Editing a minibinder against a Vibrio DUF4145 protein

The target, a DUF4145 domain-containing protein from Vibrio (possibly just one domain of it): MKIKDDKNKFKGLSNIKNASTWFDVLKSDDRSAVLISCAAFDAKLERILDNSFKSGVSNKVVNQFAKRIDLCFELGLISKQVQSELHALREIRNAFAHNIFGCSFENPDVLNELKKVKSAELAGASFNEPRIYFHTAVLILDNALETVIQQNSASDA

The starting binder, 63 residues long: MSEERKEELERRFKRAVEEKDPEEIREVMREVNRAGDPTFLYELFDDHPVGRVLNKRGEFLER

In silico complex, binder last:
């Protein structure tokens, strides 16, 4: 399923930082929330790489979420912690993609990956409420990526 | 959470961002998460961007 019918969805997803925009994600079922959040992060990683290469070379060389995460880390654009936490979310997305009938935040494999996002635990999120934990993780990672985008844009000025 | 409590948390969050105090930012986040209100947490970050409190790799600065 495409994430909305608007052909500019990846641009809109790269700007997910407004409470009203995230409100629809917060209200979505577990599968949709995970898929939409990961698509938004991948779009932001692509934007980060495009800013670094200034020509869109990232679209021709790197075309997978996992590879974009690793390239951003190898270029020093994101920390090792951000790289690891994005990979944990990627594995959660993969679990939802491969488990059509039963995947949710109550799934033990999903919870085991979610526990790897230590930044959400440090912010006081609890595994007793794994959906809140997920949203805290999304917020922290979104702000991390937005900071990279904004700092790279300011350096170009 | 009551509106009064939300107003106090927002004042604390705004001050913590202005003063570049990542420990207080995290403490406000903990209090919002304890109350189970992630929508309010997103509103705080939207209204009070934390960019200058994060390093170039998107991590909170240590004081």

The site is mostly helical. Binder helix 2 meets the target around A123 and G124, helix 3 lies across target F23, L26, H135 and L139, and a later binder loop reaches target S79 and T147. All structures and binding outcomes here are computed, not measured.

Round 1 is L54→F, and the modelled interface improves greatly. The leucine in this binder loop touches only target T147, whereas phenylalanine also reaches I140, N143 and A144, probably because its broad ring covers more of that helix. Binder R57 also gains a backbone hydrogen bond with target S79, and binder P38 meets target L26, while contacts with target N18 and A19 fade. F54 is kept.

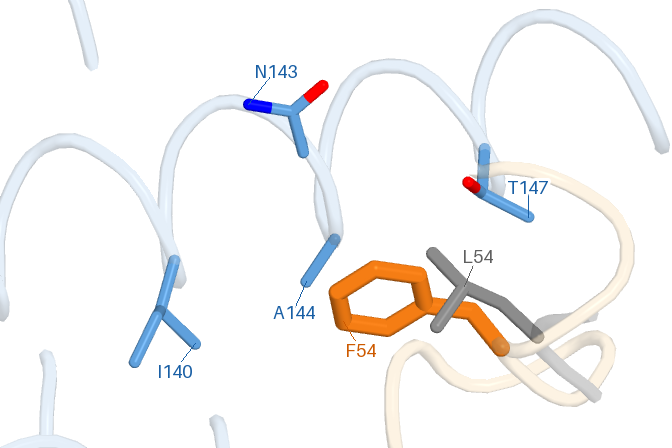
L54→F beside target I140, N143, A144 and T147, with the old side chain gray, the new one orange and target residues blue. The close-ups each come from a single predicted structure, whose polar contacts are dashed; some don't hold up in repeat predictions, and the text doesn't count them.

Round 2, D46→F, is predicted to be neutral. This helix 3 aspartate only grazes target I16, while the ring lies against L13, A19, W22, F23 and L139. Those greasy contacts look attractive, and nothing in them explains the lack of benefit. D46 stays.

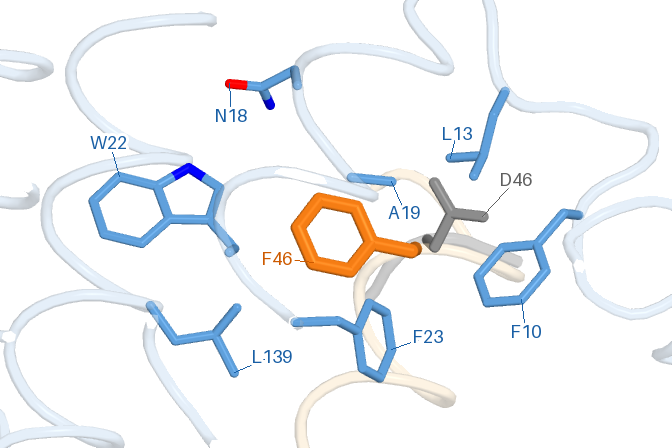
D46→F with target L13, A19, W22, F23 and L139.

Round 3 tries R57→L, and computed binding goes down sharply. The loop arginine hydrogen-bonds to the backbone of target G76 and lies along I78 and S79. With leucine the binder has no reliable placement, which suggests that arginine's reach and polar tip matter here.

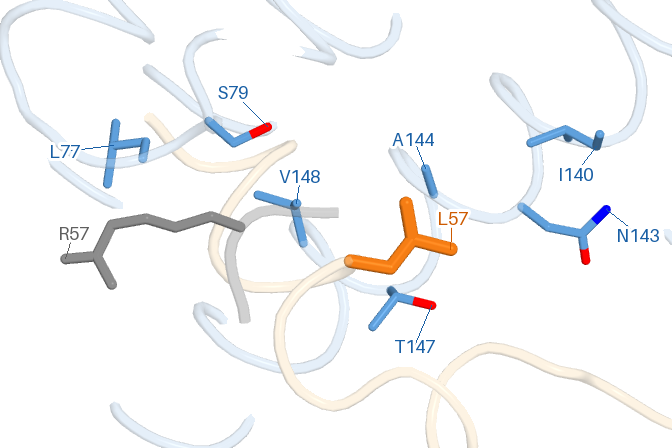
R57→L, overlaid on the earlier design's pose, near target L77, S79 and T147.

In round 4, R30→E gives a large predicted loss. From helix 2, arginine hydrogen-bonds to the backbone of target L122 and rests against A123 and G124. The glutamate variant cannot be positioned with confidence. One possibility is that a negative charge sits poorly near backbone carbonyl oxygens.

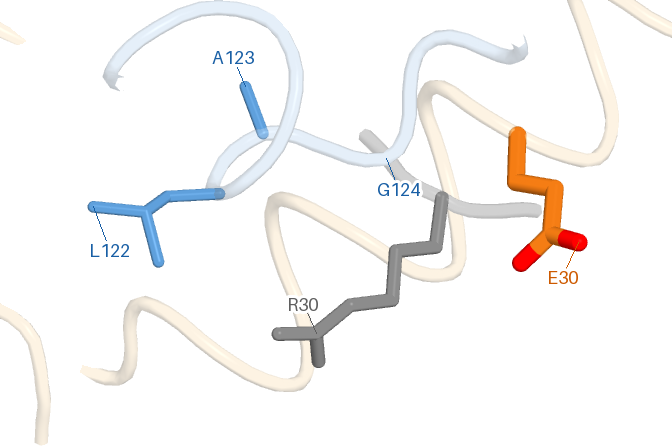
R30→E next to target L122, A123 and G124.

Round 5 makes M29→L, which is predicted to bind much worse. This helix 2 methionine touches both target A123 and I140, and leucine leaves the binding mode uncertain. Both are hydrophobic, so the fit may depend on methionine's long, flexible, unbranched shape.

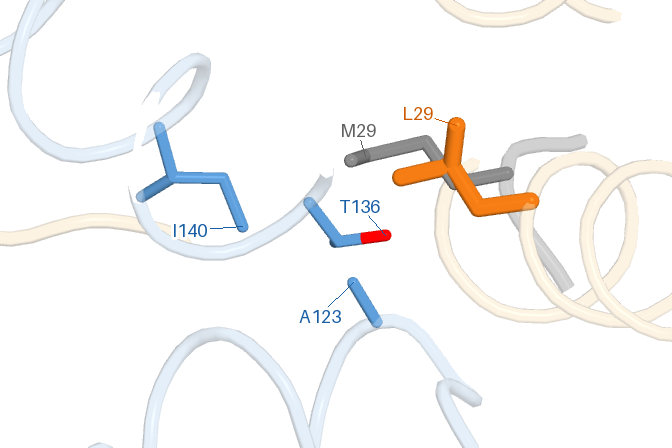
M29→L among target A123, T136 and I140.

Round 6 is R30→V, and computed binding is about unchanged. Valine gives up the hydrogen bond to target L122 but keeps the backbone-to-backbone bond with A123 and the contacts with A123 and G124. Arginine's tip therefore looks dispensable, and glutamate's trouble more likely comes from what it adds. R30 is retained.

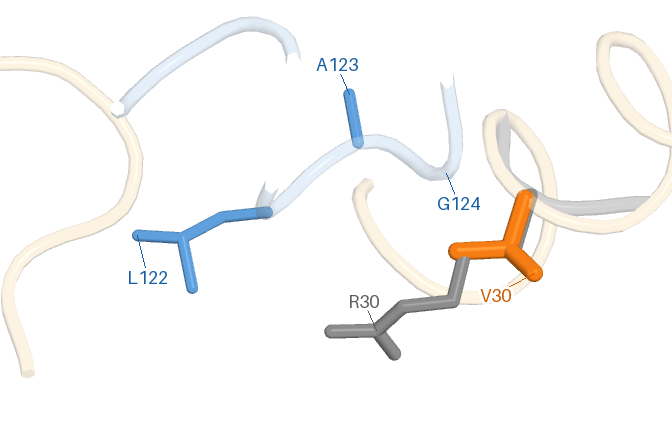
R30→V alongside target L122, A123 and G124.

With E59→D in round 7, the modelled interface improves. In the best design so far, this loop glutamate touches target S79 without the hydrogen bond it had at the start. Aspartate makes that bond, plausibly because the shorter side chain holds its carboxylate in a better spot. D59 joins F54.

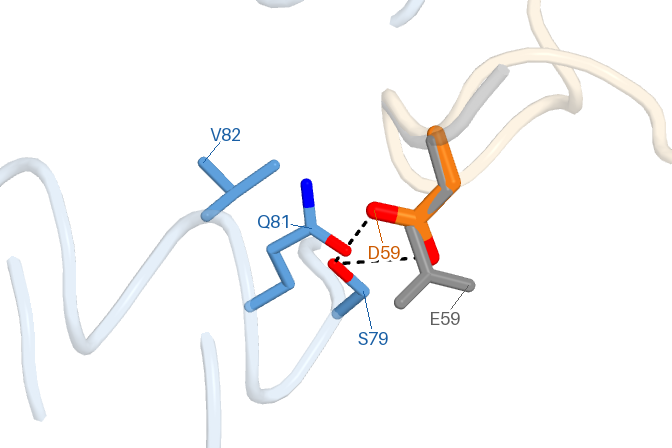
E59→D near target S79, Q81 and V82.

Round 8, P38→L, is predicted to be deleterious. Proline, early in helix 3, contacts target L26 and I132, and leucine trades L26 for H135. Binder Y42 switches its hydrogen bond from the backbone of target H135 to the side chain, and binder R30 loses its bonds to target L122 and A123. Binder R26 and N33 gain contacts, but these apparently do not make up for the shift.

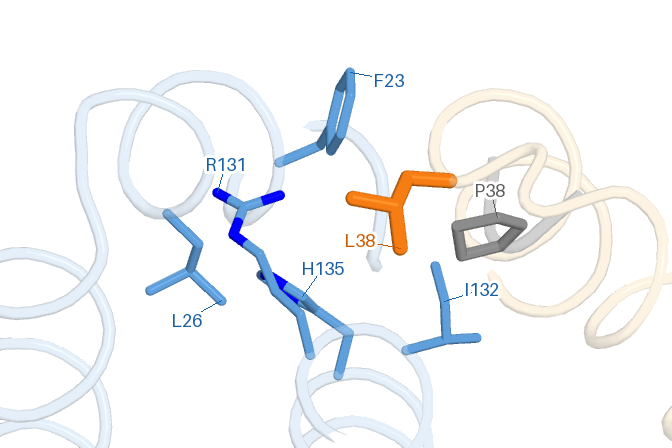
P38→L with target F23, L26, I132 and H135.

Round 9 brings M29→T, and computed binding falls steeply. No trustworthy complex emerges. Threonine is short, branched and partly polar, so it probably cannot span target A123 and I140 as methionine does.

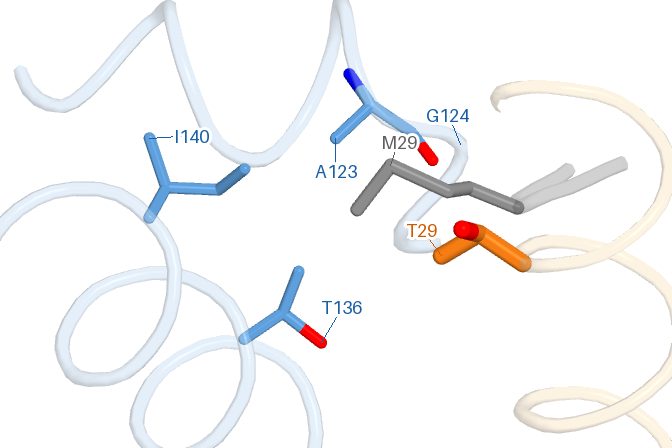
M29→T facing target A123, G124, T136 and I140.

In round 10, F45→E makes the modelled interface deteriorate badly. The helix 3 phenylalanine covers target L139 and N143, while the glutamate variant has no dependable pose. Swapping a nonpolar ring for a charge beside a leucine would be expected to cost both packing and favorable contact with water.

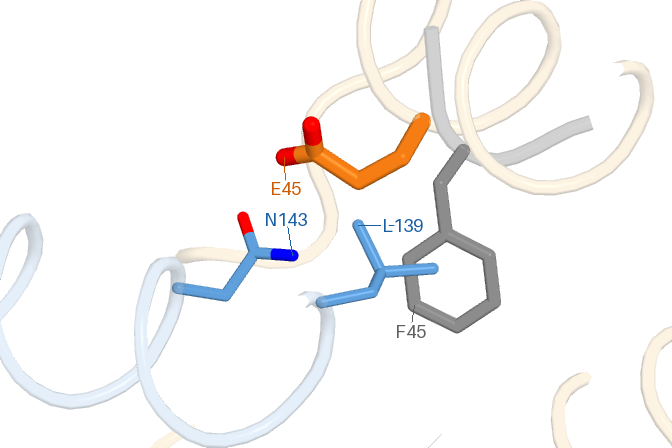
F45→E against target L139 and N143.

Round 11 tests D59→L, for a large predicted loss. Leucine's side chain cannot make aspartate's hydrogen bond to target S79, and the binder's placement becomes doubtful. Since glutamate is tolerated even without that bond, a polar or acidic group may be important in itself.

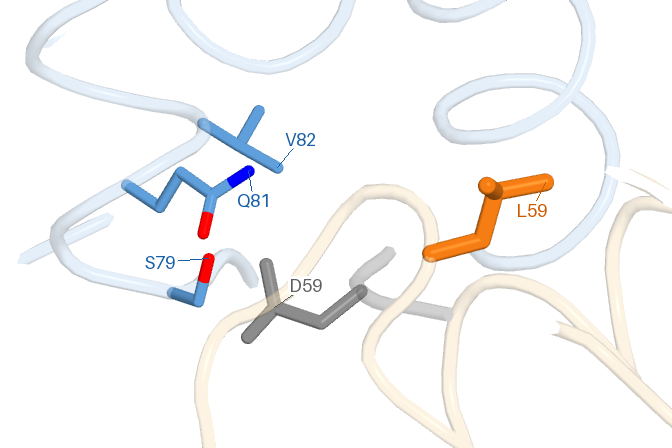
D59→L, laid onto the earlier design's pose, by target S79, Q81 and V82.

Round 12, F54→V, is predicted to bind far worse. The ring's contacts with target I140, N143, A144 and T147 give way to an uncertain complex. Valine is probably too small for this patch, consistent with phenylalanine also outdoing leucine.

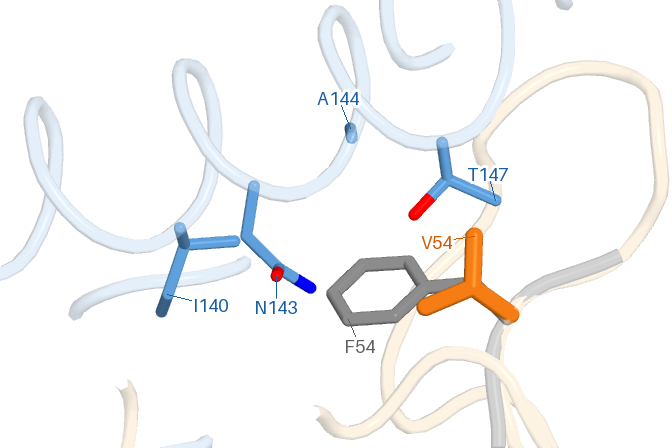
F54→V opposite target I140, N143, A144 and T147.

Round 13 is M29→A, and computed binding drops a long way. Again the binder finds no convincing position, presumably because a methyl group leaves the space between target A123 and I140 empty. Leucine, threonine and alanine all lack methionine's reach.

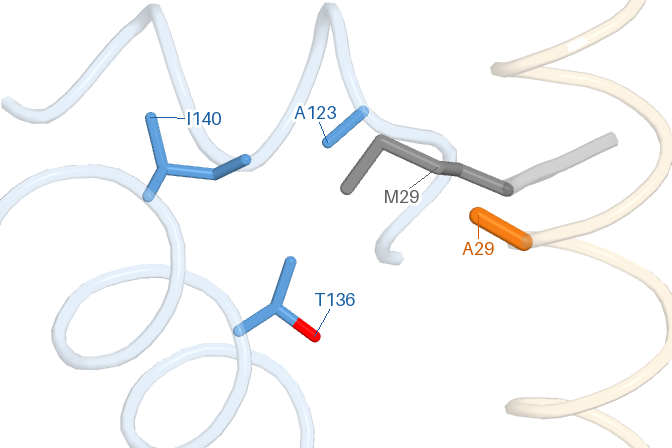
M29→A with target A123, T136 and I140.

In round 14, G58→Q is predicted to be strongly deleterious. This loop glycine only brushes target V82, A144 and V148, yet glutamine leaves the pose unresolved. There may be no room for a side chain, or the loop may need a backbone shape that favors glycine.

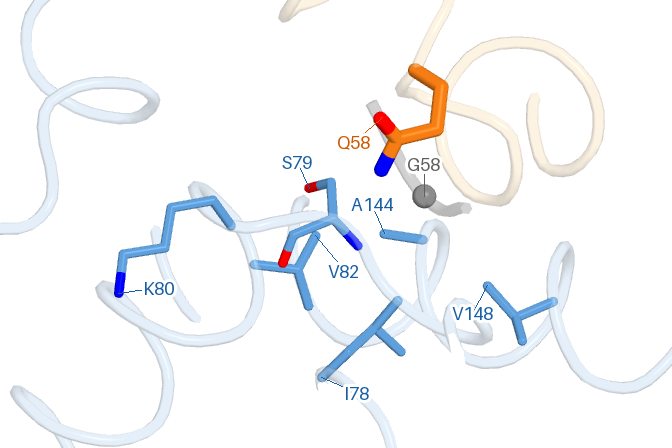
G58→Q, superimposed on the earlier design's pose, near target S79, V82, A144 and V148.

Round 15 tries F45→Y, and the modelled interface deteriorates greatly. Tyrosine still touches target L139 and N143, but binder M29 loses target I140, and binder R30 loses its hydrogen bonds to target L122 and A123. The added hydroxyl may nudge helix 2 out of place. Together with the glutamate result, this suggests a site that dislikes polar groups.

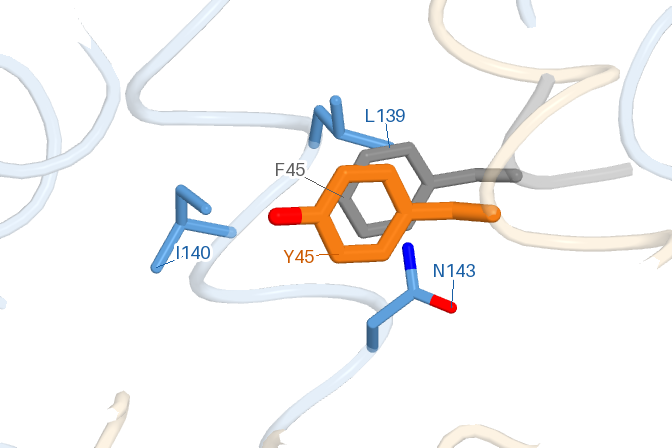
F45→Y beside target L139, I140 and N143.

Round 16, D47→N, brings a predicted gain. Neither residue at this helix 3 position makes a lasting contact with the target, and the only change elsewhere is that binder L41 loses target T136. The contacts do not explain the result, though removing a negative charge could help indirectly. N47 is carried forward with F54 and D59.

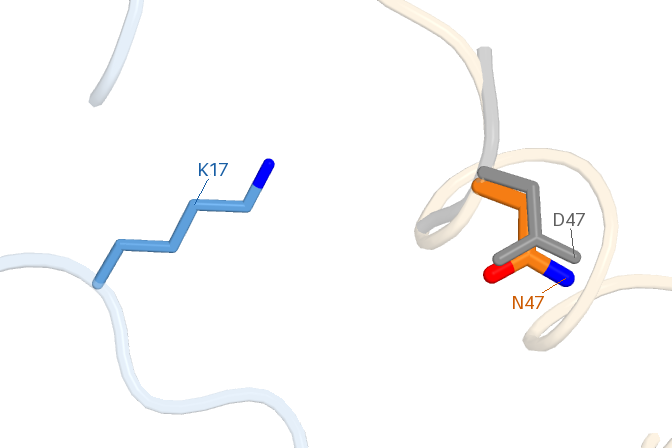
D47→N with target K17.

Round 17 repeats P38→L, now with N47 present, and computed binding goes down. Leucine again exchanges target L26 for H135, and binder Y42 again moves its hydrogen bond off the H135 backbone. This time Y42 also loses target W22 and binder M29 loses target I140, despite a new hydrogen bond from binder T39 to target K27. Proline seems to help seat helix 3, and it stays.

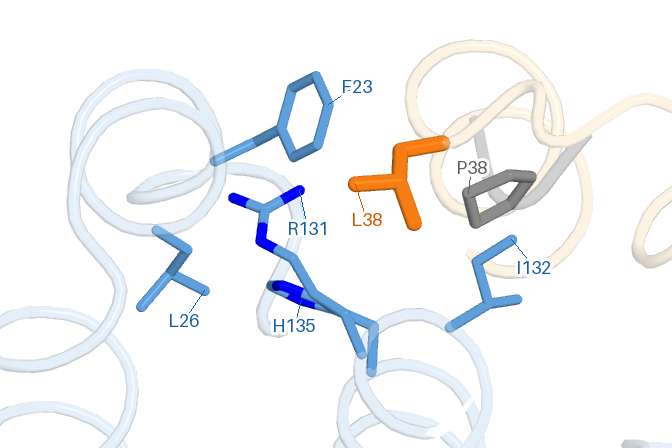
P38→L amid target F23, L26, I132 and H135.

The best design overall carries L54→F/E59→D/D47→N. It has a confidently modelled interface and is predicted to bind far better than the starting binder.

The final sequence: MSEERKEELERRFKRAVEEKDPEEIREVMREVNRAGDPTFLYELFDNHPVGRVFNKRGDFLER

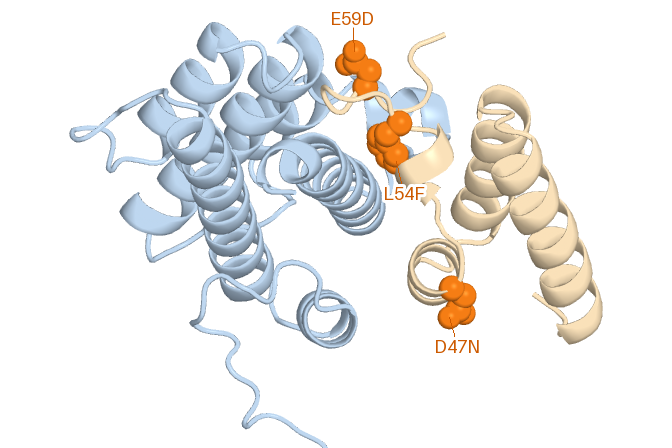
The whole final complex, with the target pale blue, the binder pale orange and the side chains that differ from the start as orange spheres.

For this target, the predictions favor well-fitted nonpolar side chains along the helix running from target L139 to T147. That means phenylalanine at binder positions 45 and 54, and methionine at 29 to bridge target A123 and I140. Binder P38 is preferred over leucine beside target L26 and I132. Binder Y42 and N33 supply hydrogen bonds to target H135, A123 and T136, although neither position is tested. Around target S79, the favored binder loop has arginine at 57, glycine at 58 and a short hydrogen-bonding aspartate at 59. Asparagine is preferred to aspartate at binder position 47, for unclear reasons.

The predictions argue against shorter or branched replacements at binder position 29, polar groups at 45, a small side chain at 54, glutamine at 58, leucine at 57 or 59, and glutamate at 30, where valine is tolerated. Extra hydrophobic contact at 46 brings no predicted benefit, so a contact that looks good is not enough to justify an edit.